Q: The target is a galectin from Boreoeutheria, with this sequence: LTSGDRSTLGELEVKNMDMKPGSTLKITGRIADGADGFVINLGQGTDKLNLHFNPRFSESTIVCNSLDGSNWGQEQREDHLCFSPGSEVKFTVTFESDKFKVKLPDGHELTFPNRLGHSHLSYLSVRGGFNTSSFKLKE

The starting antibody Fv, numbered sequentially along its heavy chain (HC) and light chain (LC), is: VH: QVQLVQSGAEVKKPGASVKVSCKASGYSSTSYNIHWVRQAPGQGLEWMGWIQLKLGYTNYAQKVQGRVTMTADTSTSTAYMDLRSLRSDDTAVYYCARYYGKLLLHVWGQGTTVTVSS VL: DIVMTQTPLSLSVTPGQPASISCKSSQSFSDWDYRIPLYWYLQKPGQPPQLLIYEASNRASGVPDRFSGSGSGTDFTLKISRVEAEDVGIYYCMQTHGLTFTFGQGTKVEIK

Predicted starting complex, target first:
């Protein structure tokens, strides 16, 4: 349904994604040894992110936020960091029109509101210390 | 409010080891890192490493790699820094600092003076 | 190895006058997470360091507005618009890079 361009070493950018309410995105990969963090971004483009999901190992937290142009929203911090540099991990993001649900590798689930309100997501990126091996968008 | 209280001053001979403790009290989050930073007399700050309390992961500065071990006891909210094979240039004040949120290294302990002399 | 170079290493300032401290990194950092990992600390005499500026330009809570940070790439500046007696101490920049942290060598600020 949606194709992505997988690099040989793991940064992922998809500009033609068709993620609608009810869709589930599964992302599998390996967190690089020595990584200080990574991001999974979902939205409309690099400067319009409905979800910025940012595990930060040097801060022992997961930071979620939204980006509208140059304006970040209020950070939502989640202390449940159940994975580490060097791990193989899978994340499942469910888009429900008013919020996101992110299922962590141990099954713990966090939620983040869809503050920007778009009902169709065209942009996905995975950046930083994460080597993506696969992703799958499912309705 | 969160405070970090460190163990008292130590005097050691070259070749010995020292273990400094850092106890958190007051408000606490469920997840944080403890960093160790030292300052030799008249010198600047030198980062030594951190420990992630929840999962026990550590990262050490290259200069002390192999001589330092950082540990924690989450039941007592106490972090430890064990520095082995002490040399005279390890003489310093050793600080612990809590790394939490966007206010990086916001809360610091009072410092522990370690003197290494023959 | 990342090196953080501060200039000057020492300042002597008449009270009420401005001060400016430069911090230069040997290596630029990626903004893959939309952040600038550059921080400023003040260590007052006999005290542990305290955070002044985070992410290059944001004042920490409780820090007076006479303190400001700016810069990008490898070049960063801390300014004090009007130096007061309580501002005496050693100022450090700090950069995070990967899982490691590097302090500049410090700038001592004194009152004339």
């Amino acid at each position: 349904l949606t194709s992505g361009d997988r690099s040989t070493l793991g940064e992922l950018e998809v500009k033609n994604m068709d993620m609608k309410p009810g869709s589930t995105l599964k992302i599998t990969g390996r967190i690089a040894d020595g990584a200080d963090g990574f991001v999974i971004n979902l939205g409309q483009g690099t400067d319009k992110l409905n979800l910025h999901f940012n595990p930060r190992f040097s801060e022992s937290t997961i930071v979620c936020n939204s980006l509208d142009g140059s304006n970040w929203g209020q950070e939502q911090r989640e202390d449940h960091l159940c994975f580490s540099p060097g791990s193989e991990v899978k994340f499942t993001v469910t888009f429900e029109s008013d919020k996101f649900k992110v299922k962590l590798p141990d099954g713990h689930e966090l939620t983040f509101p869809n503050r920007l309100g778009h009902s169709h997501l065209s942009y996905l990126s995975v950046r930083g210390g994460f080597n993506t091996s696969s992703f799958k968008l499912k309705e | 409010q969160v405070q970090l209280v460190q163990s008292g001053a130590e005097v050691k001979k070259p070749g010995a080891s020292v273990k400094v403790s850092c106890k958190a009290s007051g408000y606490s989050s469920t997840s944080y890192n403890i960093h160790w930073v030292r300052q030799a007399p008249g010198q600047g700050l030198e980062w030594m490493g951190w420990i992630q309390l929840k999962l026990g992961y550590t990262n050490y500065a290259q200069k002390v790699q192999g001589r330092v071990t950082m540990t924690a006891d989450t039941s007592t909210s106490t972090a430890y820094m064990d520095l082995r094979s002490l040399r005279s240039d390890d003489t310093a004040v050793y600080y612990c600092a809590r790394y939490y949120g966007k206010l990086l290294l916001h809360v610091w302990g009072q410092g522990t003076t370690v003197t290494v002399s023959s | 190895d990342i090196v953080m170079t501060q200039t000057p290493l020492s300042l002597s300032v008449t009270p009420g006058q401005p001060a400016s401290i430069s911090c230069k990194s040997s290596q630029s950092f990626s903004d893959w997470d939309y952040r600038i990992p550059l921080y400023w600390y003040l260590q007052k005499p006999g005290q542990p360091p305290q955070l002044l500026i985070y992410e290059a330009s944001n004042r920490a809570s409780g820090v007076p507005d006479r303190f400001s940070g700016s810069g990008s790439g490898t070049d960063f500046t801390l300014k004090i618009s009007r130096v007061e007696a309580e501002d005496v101490g050693i100022y450090y920049c700090m950069q995070t890079h990967g899982l490691t942290f590097t302090f500049g060598q410090g700038t001592k600020v004194e009152i004339k």

A: All structures and binding changes here are computed predictions, not measurements.

Q: What does LC Y34V do?

A: LC Tyr34, in CDR-L1, hydrogen-bonds to the backbone of target Thr46 and lies against Leu49, His52, Leu67 and Trp72. With valine, predicted affinity is about the same, so the starting design remains the running best. Valine keeps only the contact with target Trp72, and LC Asp33 comes near the like-charged target Asp36. The contacts don't explain why this costs so little.

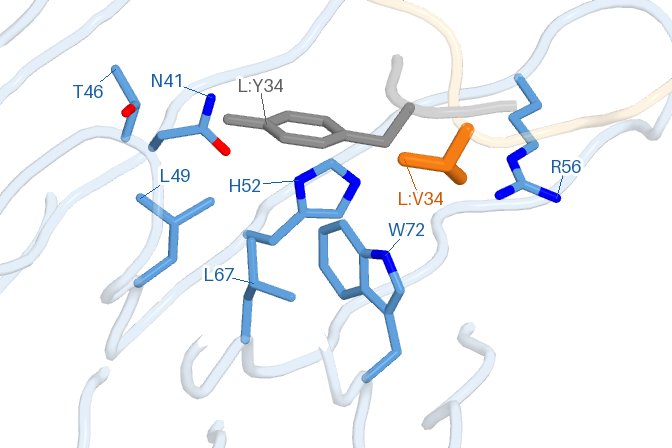
LC Y34V, with the old side chain gray, the new one orange, and target residues including Thr46, His52 and Trp72 blue. Throughout, dashed lines are the polar contacts of just the one model drawn; the text goes by what most predictions agree on, which may be fewer bonds.

Q: How about HC Y99R?

A: HC Tyr99, in CDR-H3, rests on target Ser58 and Glu59. The mutation is predicted to strengthen binding, and this mutant becomes the running best. Arginine touches target Glu59 and Thr61, hydrogen-bonds to the Glu59 backbone and forms a salt bridge with Asp79. A long, positive side chain probably suits this acidic patch.

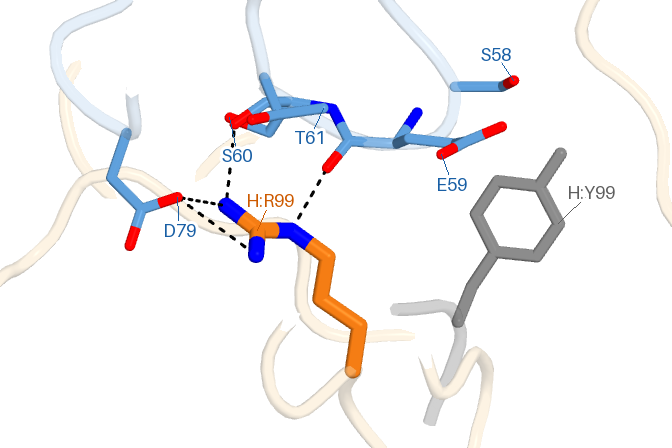
HC Y99R with target Ser58, Glu59, Thr61 and Asp79.

Q: What happens when HC Q52P, LC D33E and LC G98Y come together?

A: The old residues only graze the target: HC Gln52 in CDR-H2 at Ser60 and Leu81, LC Asp33 in CDR-L1 at Val39, His52 and Asn54, and LC Gly98 in CDR-L3 at Asp36. The modelled interaction gets much stronger, and all three mutations are carried forward.

LC Glu33 hydrogen-bonds to target Asn54, perhaps thanks to its extra reach, and LC Tyr98 makes a backbone hydrogen bond with target Asp36. HC Pro52 has no lasting contact. Elsewhere, HC Leu55 and HC Tyr57 gain packing against target Leu81 and Phe57, while HC Ser31 lets go of target Asp79. This mutant alone cannot show which mutation matters.

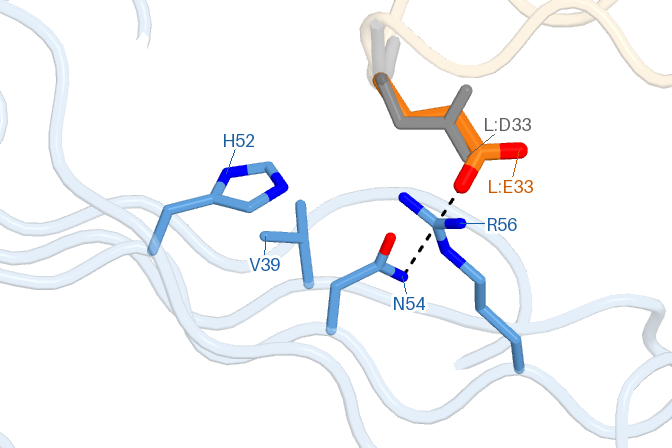
LC D33E with target Val39, His52, Asn54 and Arg56.

Q: And HC R99F with LC L99M?

A: HC Arg99 bonds to the backbone of target Glu59 and Ser60 and pairs with Asp79. LC Leu99, in CDR-L3, touches target Gly34, Phe57 and Ser58, with a backbone hydrogen bond to Asp36. The pair is strongly disfavored by the calculation and is dropped.

Phenylalanine finds no stable partner, whereas methionine keeps much of what leucine has. HC Leu55, Tyr57 and Leu104 also lose packing. Losing arginine's polar contacts is the likelier cause, though neither mutation is tested alone.

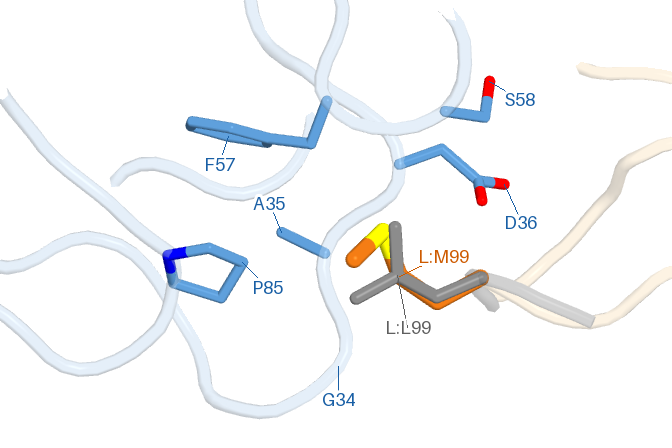
LC L99M with target Gly34, Ala35, Asp36, Phe57 and Ser58.

Q: What about LC E33D?

A: This restores the starting residue where LC Glu33 hydrogen-bonds to target Asn54. Predicted affinity falls sharply, so glutamate stays. Aspartate only brushes target Val39, His52 and Asn54. LC Asp31 also loses its salt bridge to target Arg127, and HC Arg99 comes near the like-charged target Arg77. The mutation preserves charge, so the inference is that a carboxylate held closer to the backbone fits this loop's setting poorly.

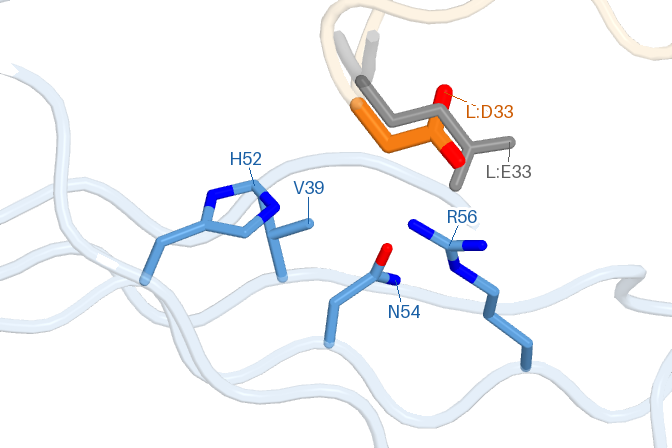
LC E33D with target Val39, His52, Asn54 and Arg56.

Q: How does LC R35Q fare?

A: LC Arg35, in CDR-L1, forms a salt bridge with target Glu59 and a hydrogen bond with Ser58, while lying against the similarly positive Arg56. The mutant is predicted to bind far worse, and arginine is retained. The complex cannot be placed reliably, so there are no new contacts to read. Glutamine may lack the size or charge to support this part of the interface, but that is conjecture.

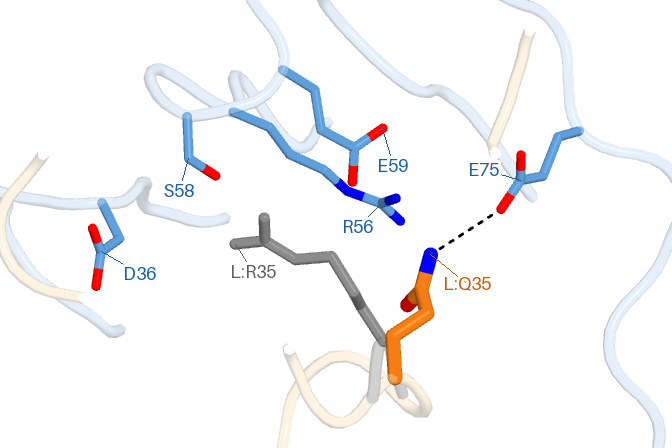
LC R35Q with target Arg56, Ser58 and Glu59.

Q: What comes of LC E55Y plus LC F101N?

A: LC Glu55, in CDR-L2, forms salt bridges with target Arg56 and Arg77, although the acidic Glu59 and Glu75 are close. LC Phe101, in CDR-L3, leans on target Ser58. Together the mutations are predicted to weaken binding greatly, and neither is kept.

Tyrosine hydrogen-bonds to target Arg56 and Glu59 but cannot form salt bridges, and asparagine makes no consistent contact. HC contacts shift as well. The lost charge pairing, the lost aromatic packing or both could be responsible.

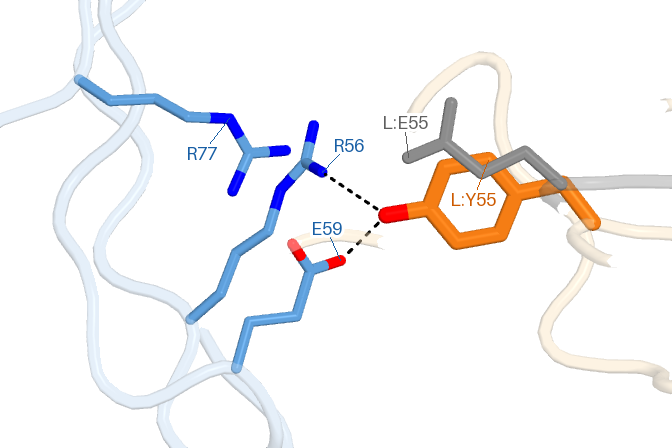
LC E55Y with target Arg56, Glu59 and Arg77.

Q: And HC P52H together with LC T96L?

A: HC Pro52 has no regular contact with the target, and LC Thr96, in CDR-L3, sits against target Ser58. Predicted affinity rises, making this the running best. Histidine lightly touches target Ser60 and Leu81, and leucine stays on Ser58.

The clearer changes lie elsewhere. HC Ser31 gains hydrogen bonds to the backbone of target Asp79 and Leu81, and HC Asn33 to that of target Phe57, while LC Asp31 and Trp32 lose hold of target Arg127. Replacing a rigid proline may let the HC loops settle differently, but a contribution from leucine cannot be separated out.

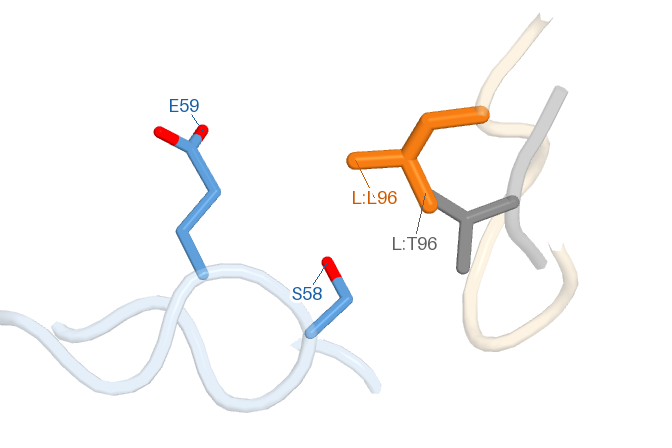
LC T96L with target Ser58 and Glu59.

Q: What does HC S31L change?

A: HC Ser31, in CDR-H1, makes those hydrogen bonds to the backbone of target Asp79 and Leu81. The modelled interaction is essentially unchanged, so serine stays. Leucine lies against target Asp79, and neighbouring HC Tyr32 gains a hydrogen bond to it, while HC Lys54 loses its bond to target Leu81. The new contacts may roughly offset the lost ones.

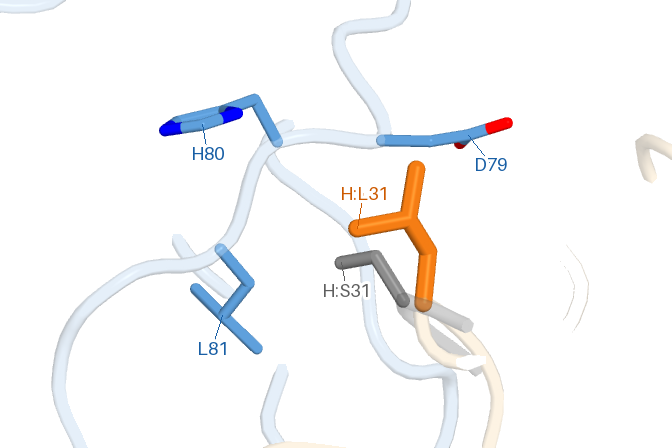
HC S31L with target Asp79, His80 and Leu81.

Q: How about LC Y98R?

A: In the running best, LC Tyr98 rests on target Asp36 and makes a backbone hydrogen bond with Ser58. The calculation has no clear preference, and tyrosine remains. Arginine keeps both contacts and adds a salt bridge to target Asp36, while LC Glu55 loses its bridge to target Arg77. These may cancel, or this side chain may simply matter little.

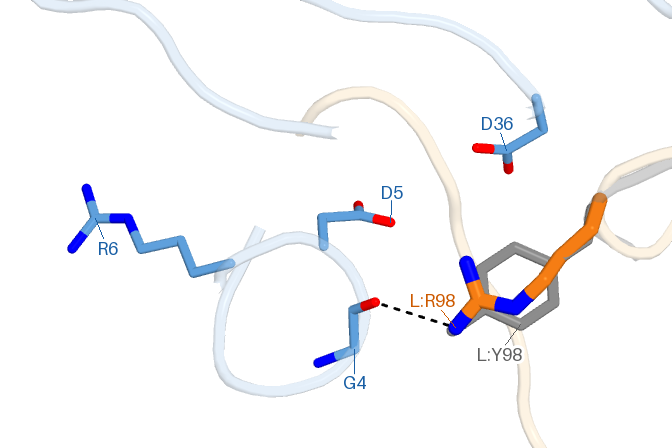
LC Y98R with target Asp5, Arg6 and Asp36.

Q: What happens with LC Y34L and LC R35Y combined?

A: LC Tyr34 now hydrogen-bonds to target Asn65 and Glu75 and lies against Trp72. LC Arg35 pairs with target Glu59, close to Arg56. Predicted binding stays about level, and the running best is unchanged.

Leucine has no persistent contact, and the new tyrosine just skims target Trp72 and Glu75. However, LC Phe29 and Ser30 pick up target Arg6, and LC Asp31 pairs with target Arg56, as LC Trp32 and Glu33 lose contacts. CDR-L1 seems able to find another comparable arrangement.

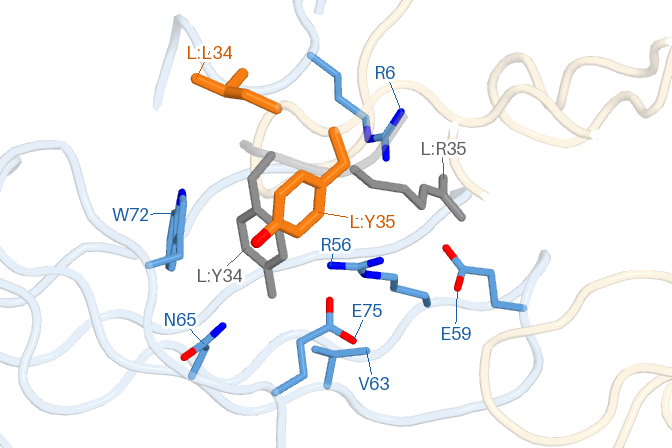
LC Y34L and LC R35Y with target Arg56, Glu59, Asn65, Trp72 and Glu75.

Q: What about HC L104G?

A: HC Leu104, in CDR-H3, presses against target Glu59. The modelled interaction gets much weaker, so leucine is kept. No dependable arrangement of the complex emerges. Glycine removes the side chain and frees the backbone, so the cost could come from lost packing, a less well-held loop or both.

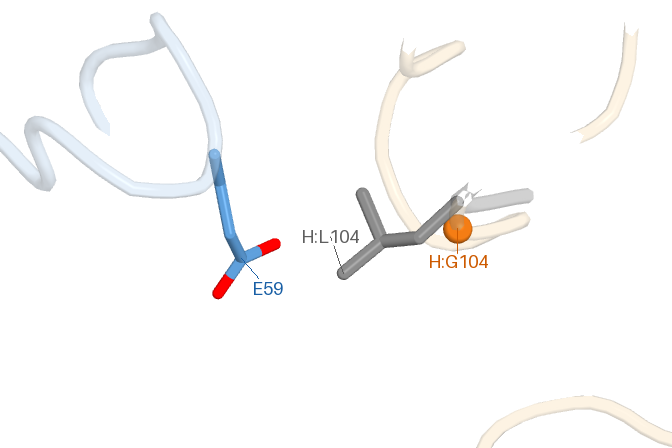
HC L104G, superimposed on the earlier design's pose, with target Glu59.

Q: And LC E33P?

A: LC Glu33 now touches target Trp72 and forms a salt bridge with Arg127. Predicted affinity hardly moves, and glutamate stays. Proline sits against target His52 and Trp72, where nonpolar packing may make up for the salt bridge. A negative charge therefore looks unnecessary in this background, and aspartate's earlier penalty may reflect a badly placed charge more than shortness itself.

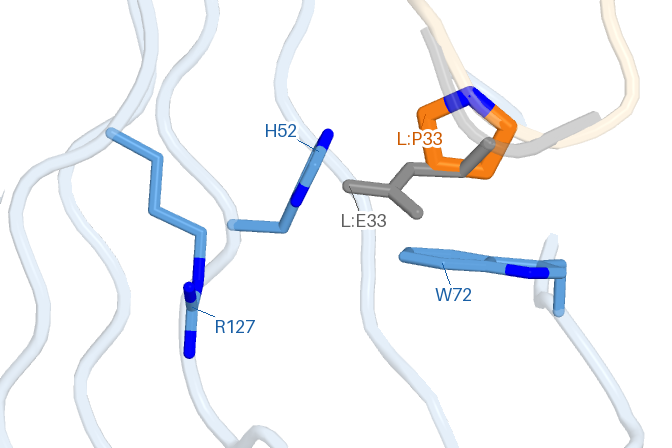
LC E33P with target His52, Trp72 and Arg127.

Q: How does LC Y98N fare?

A: LC Tyr98 has its packing on target Asp36 and its backbone hydrogen bond with Ser58. The mutant is predicted to bind about as well and is not carried forward. Asparagine gives up the packing but keeps the backbone bond, and LC Arg35 gains a salt bridge to target Asp36. The aromatic ring appears dispensable.

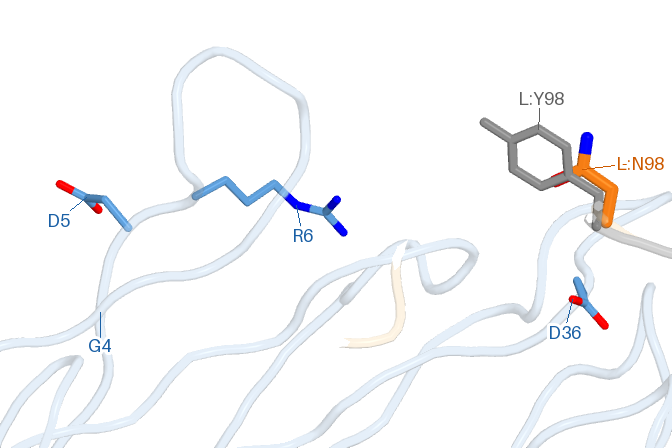
LC Y98N with target Asp5, Arg6 and Asp36.

Q: What about LC R35Y with LC Y98G?

A: LC Arg35 pairs with target Glu59 near Arg56, and LC Tyr98 contacts target Asp36 and Ser58. The combination is neither favored nor disfavored by the calculation, so the running best stands.

LC Tyr35 lies against target Glu59 and hydrogen-bonds to it, and even glycine keeps the backbone bond with target Ser58. A large polar aromatic can apparently stand in for arginine here. The contrast with glutamine is tentative, because tyrosine appears only alongside other mutations and in a different background.

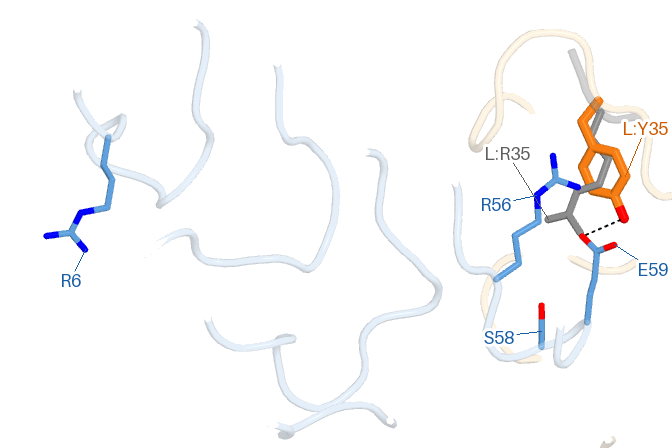
LC R35Y with target Arg56, Ser58 and Glu59.

Q: Which design is best overall?

A: It is the one carrying HC Q52H, HC Y99R, LC D33E, LC T96L and LC G98Y relative to the start. It is predicted to bind far better than the starting design, and its interface is modelled with confidence.

Its sequence is: VH: QVQLVQSGAEVKKPGASVKVSCKASGYSSTSYNIHWVRQAPGQGLEWMGWIHLKLGYTNYAQKVQGRVTMTADTSTSTAYMDLRSLRSDDTAVYYCARRYGKLLLHVWGQGTTVTVSS VL: DIVMTQTPLSLSVTPGQPASISCKSSQSFSDWEYRIPLYWYLQKPGQPPQLLIYEASNRASGVPDRFSGSGSGTDFTLKISRVEAEDVGIYYCMQLHYLTFTFGQGTKVEIK

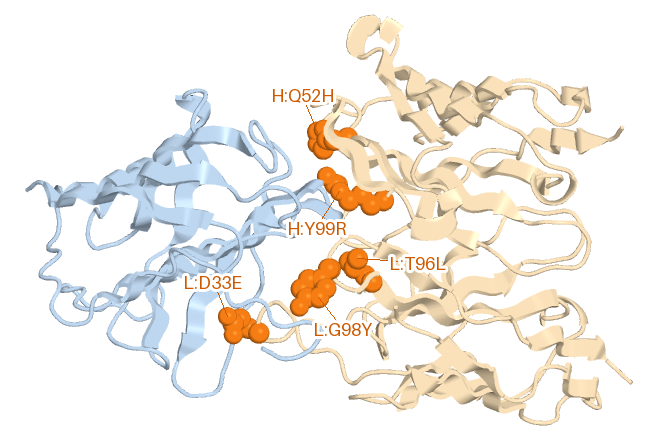
The whole final complex, with the target pale blue, the binder pale orange and the side chains that differ from the start as orange spheres.

Q: What does this target want from a binder?

A: The predictions favor surrounding the target stretch from Phe57 to Ser60 with both chains. A long, positive side chain at HC 99 reaches that backbone and target Asp79, and HC Leu104 supplies bulk against target Glu59. HC Asn33 adds hydrogen bonds, while HC Trp50 and LC Leu96, Leu99 and Phe101 gather around target Ser58. On the flanks, HC Leu55 covers target Leu81 to Phe83 and LC Trp32 covers target Asp36 to Val39, though neither is varied here.

In CDR-L1, the predictions favor glutamate over aspartate at LC 33, with proline tolerated, and a large side chain at LC 35, either arginine or, in the combinations tried, tyrosine. HC 31, LC 34 and LC 98 accept quite different residues, so a well-connected side chain is not always an essential one.

The calculation argues against glycine at HC 104, aspartate at LC 33 and glutamine at LC 35. It also disfavors HC R99F with LC L99M, and LC E55Y with LC F101N, both of which trade a salt-bridging residue for an uncharged aromatic one.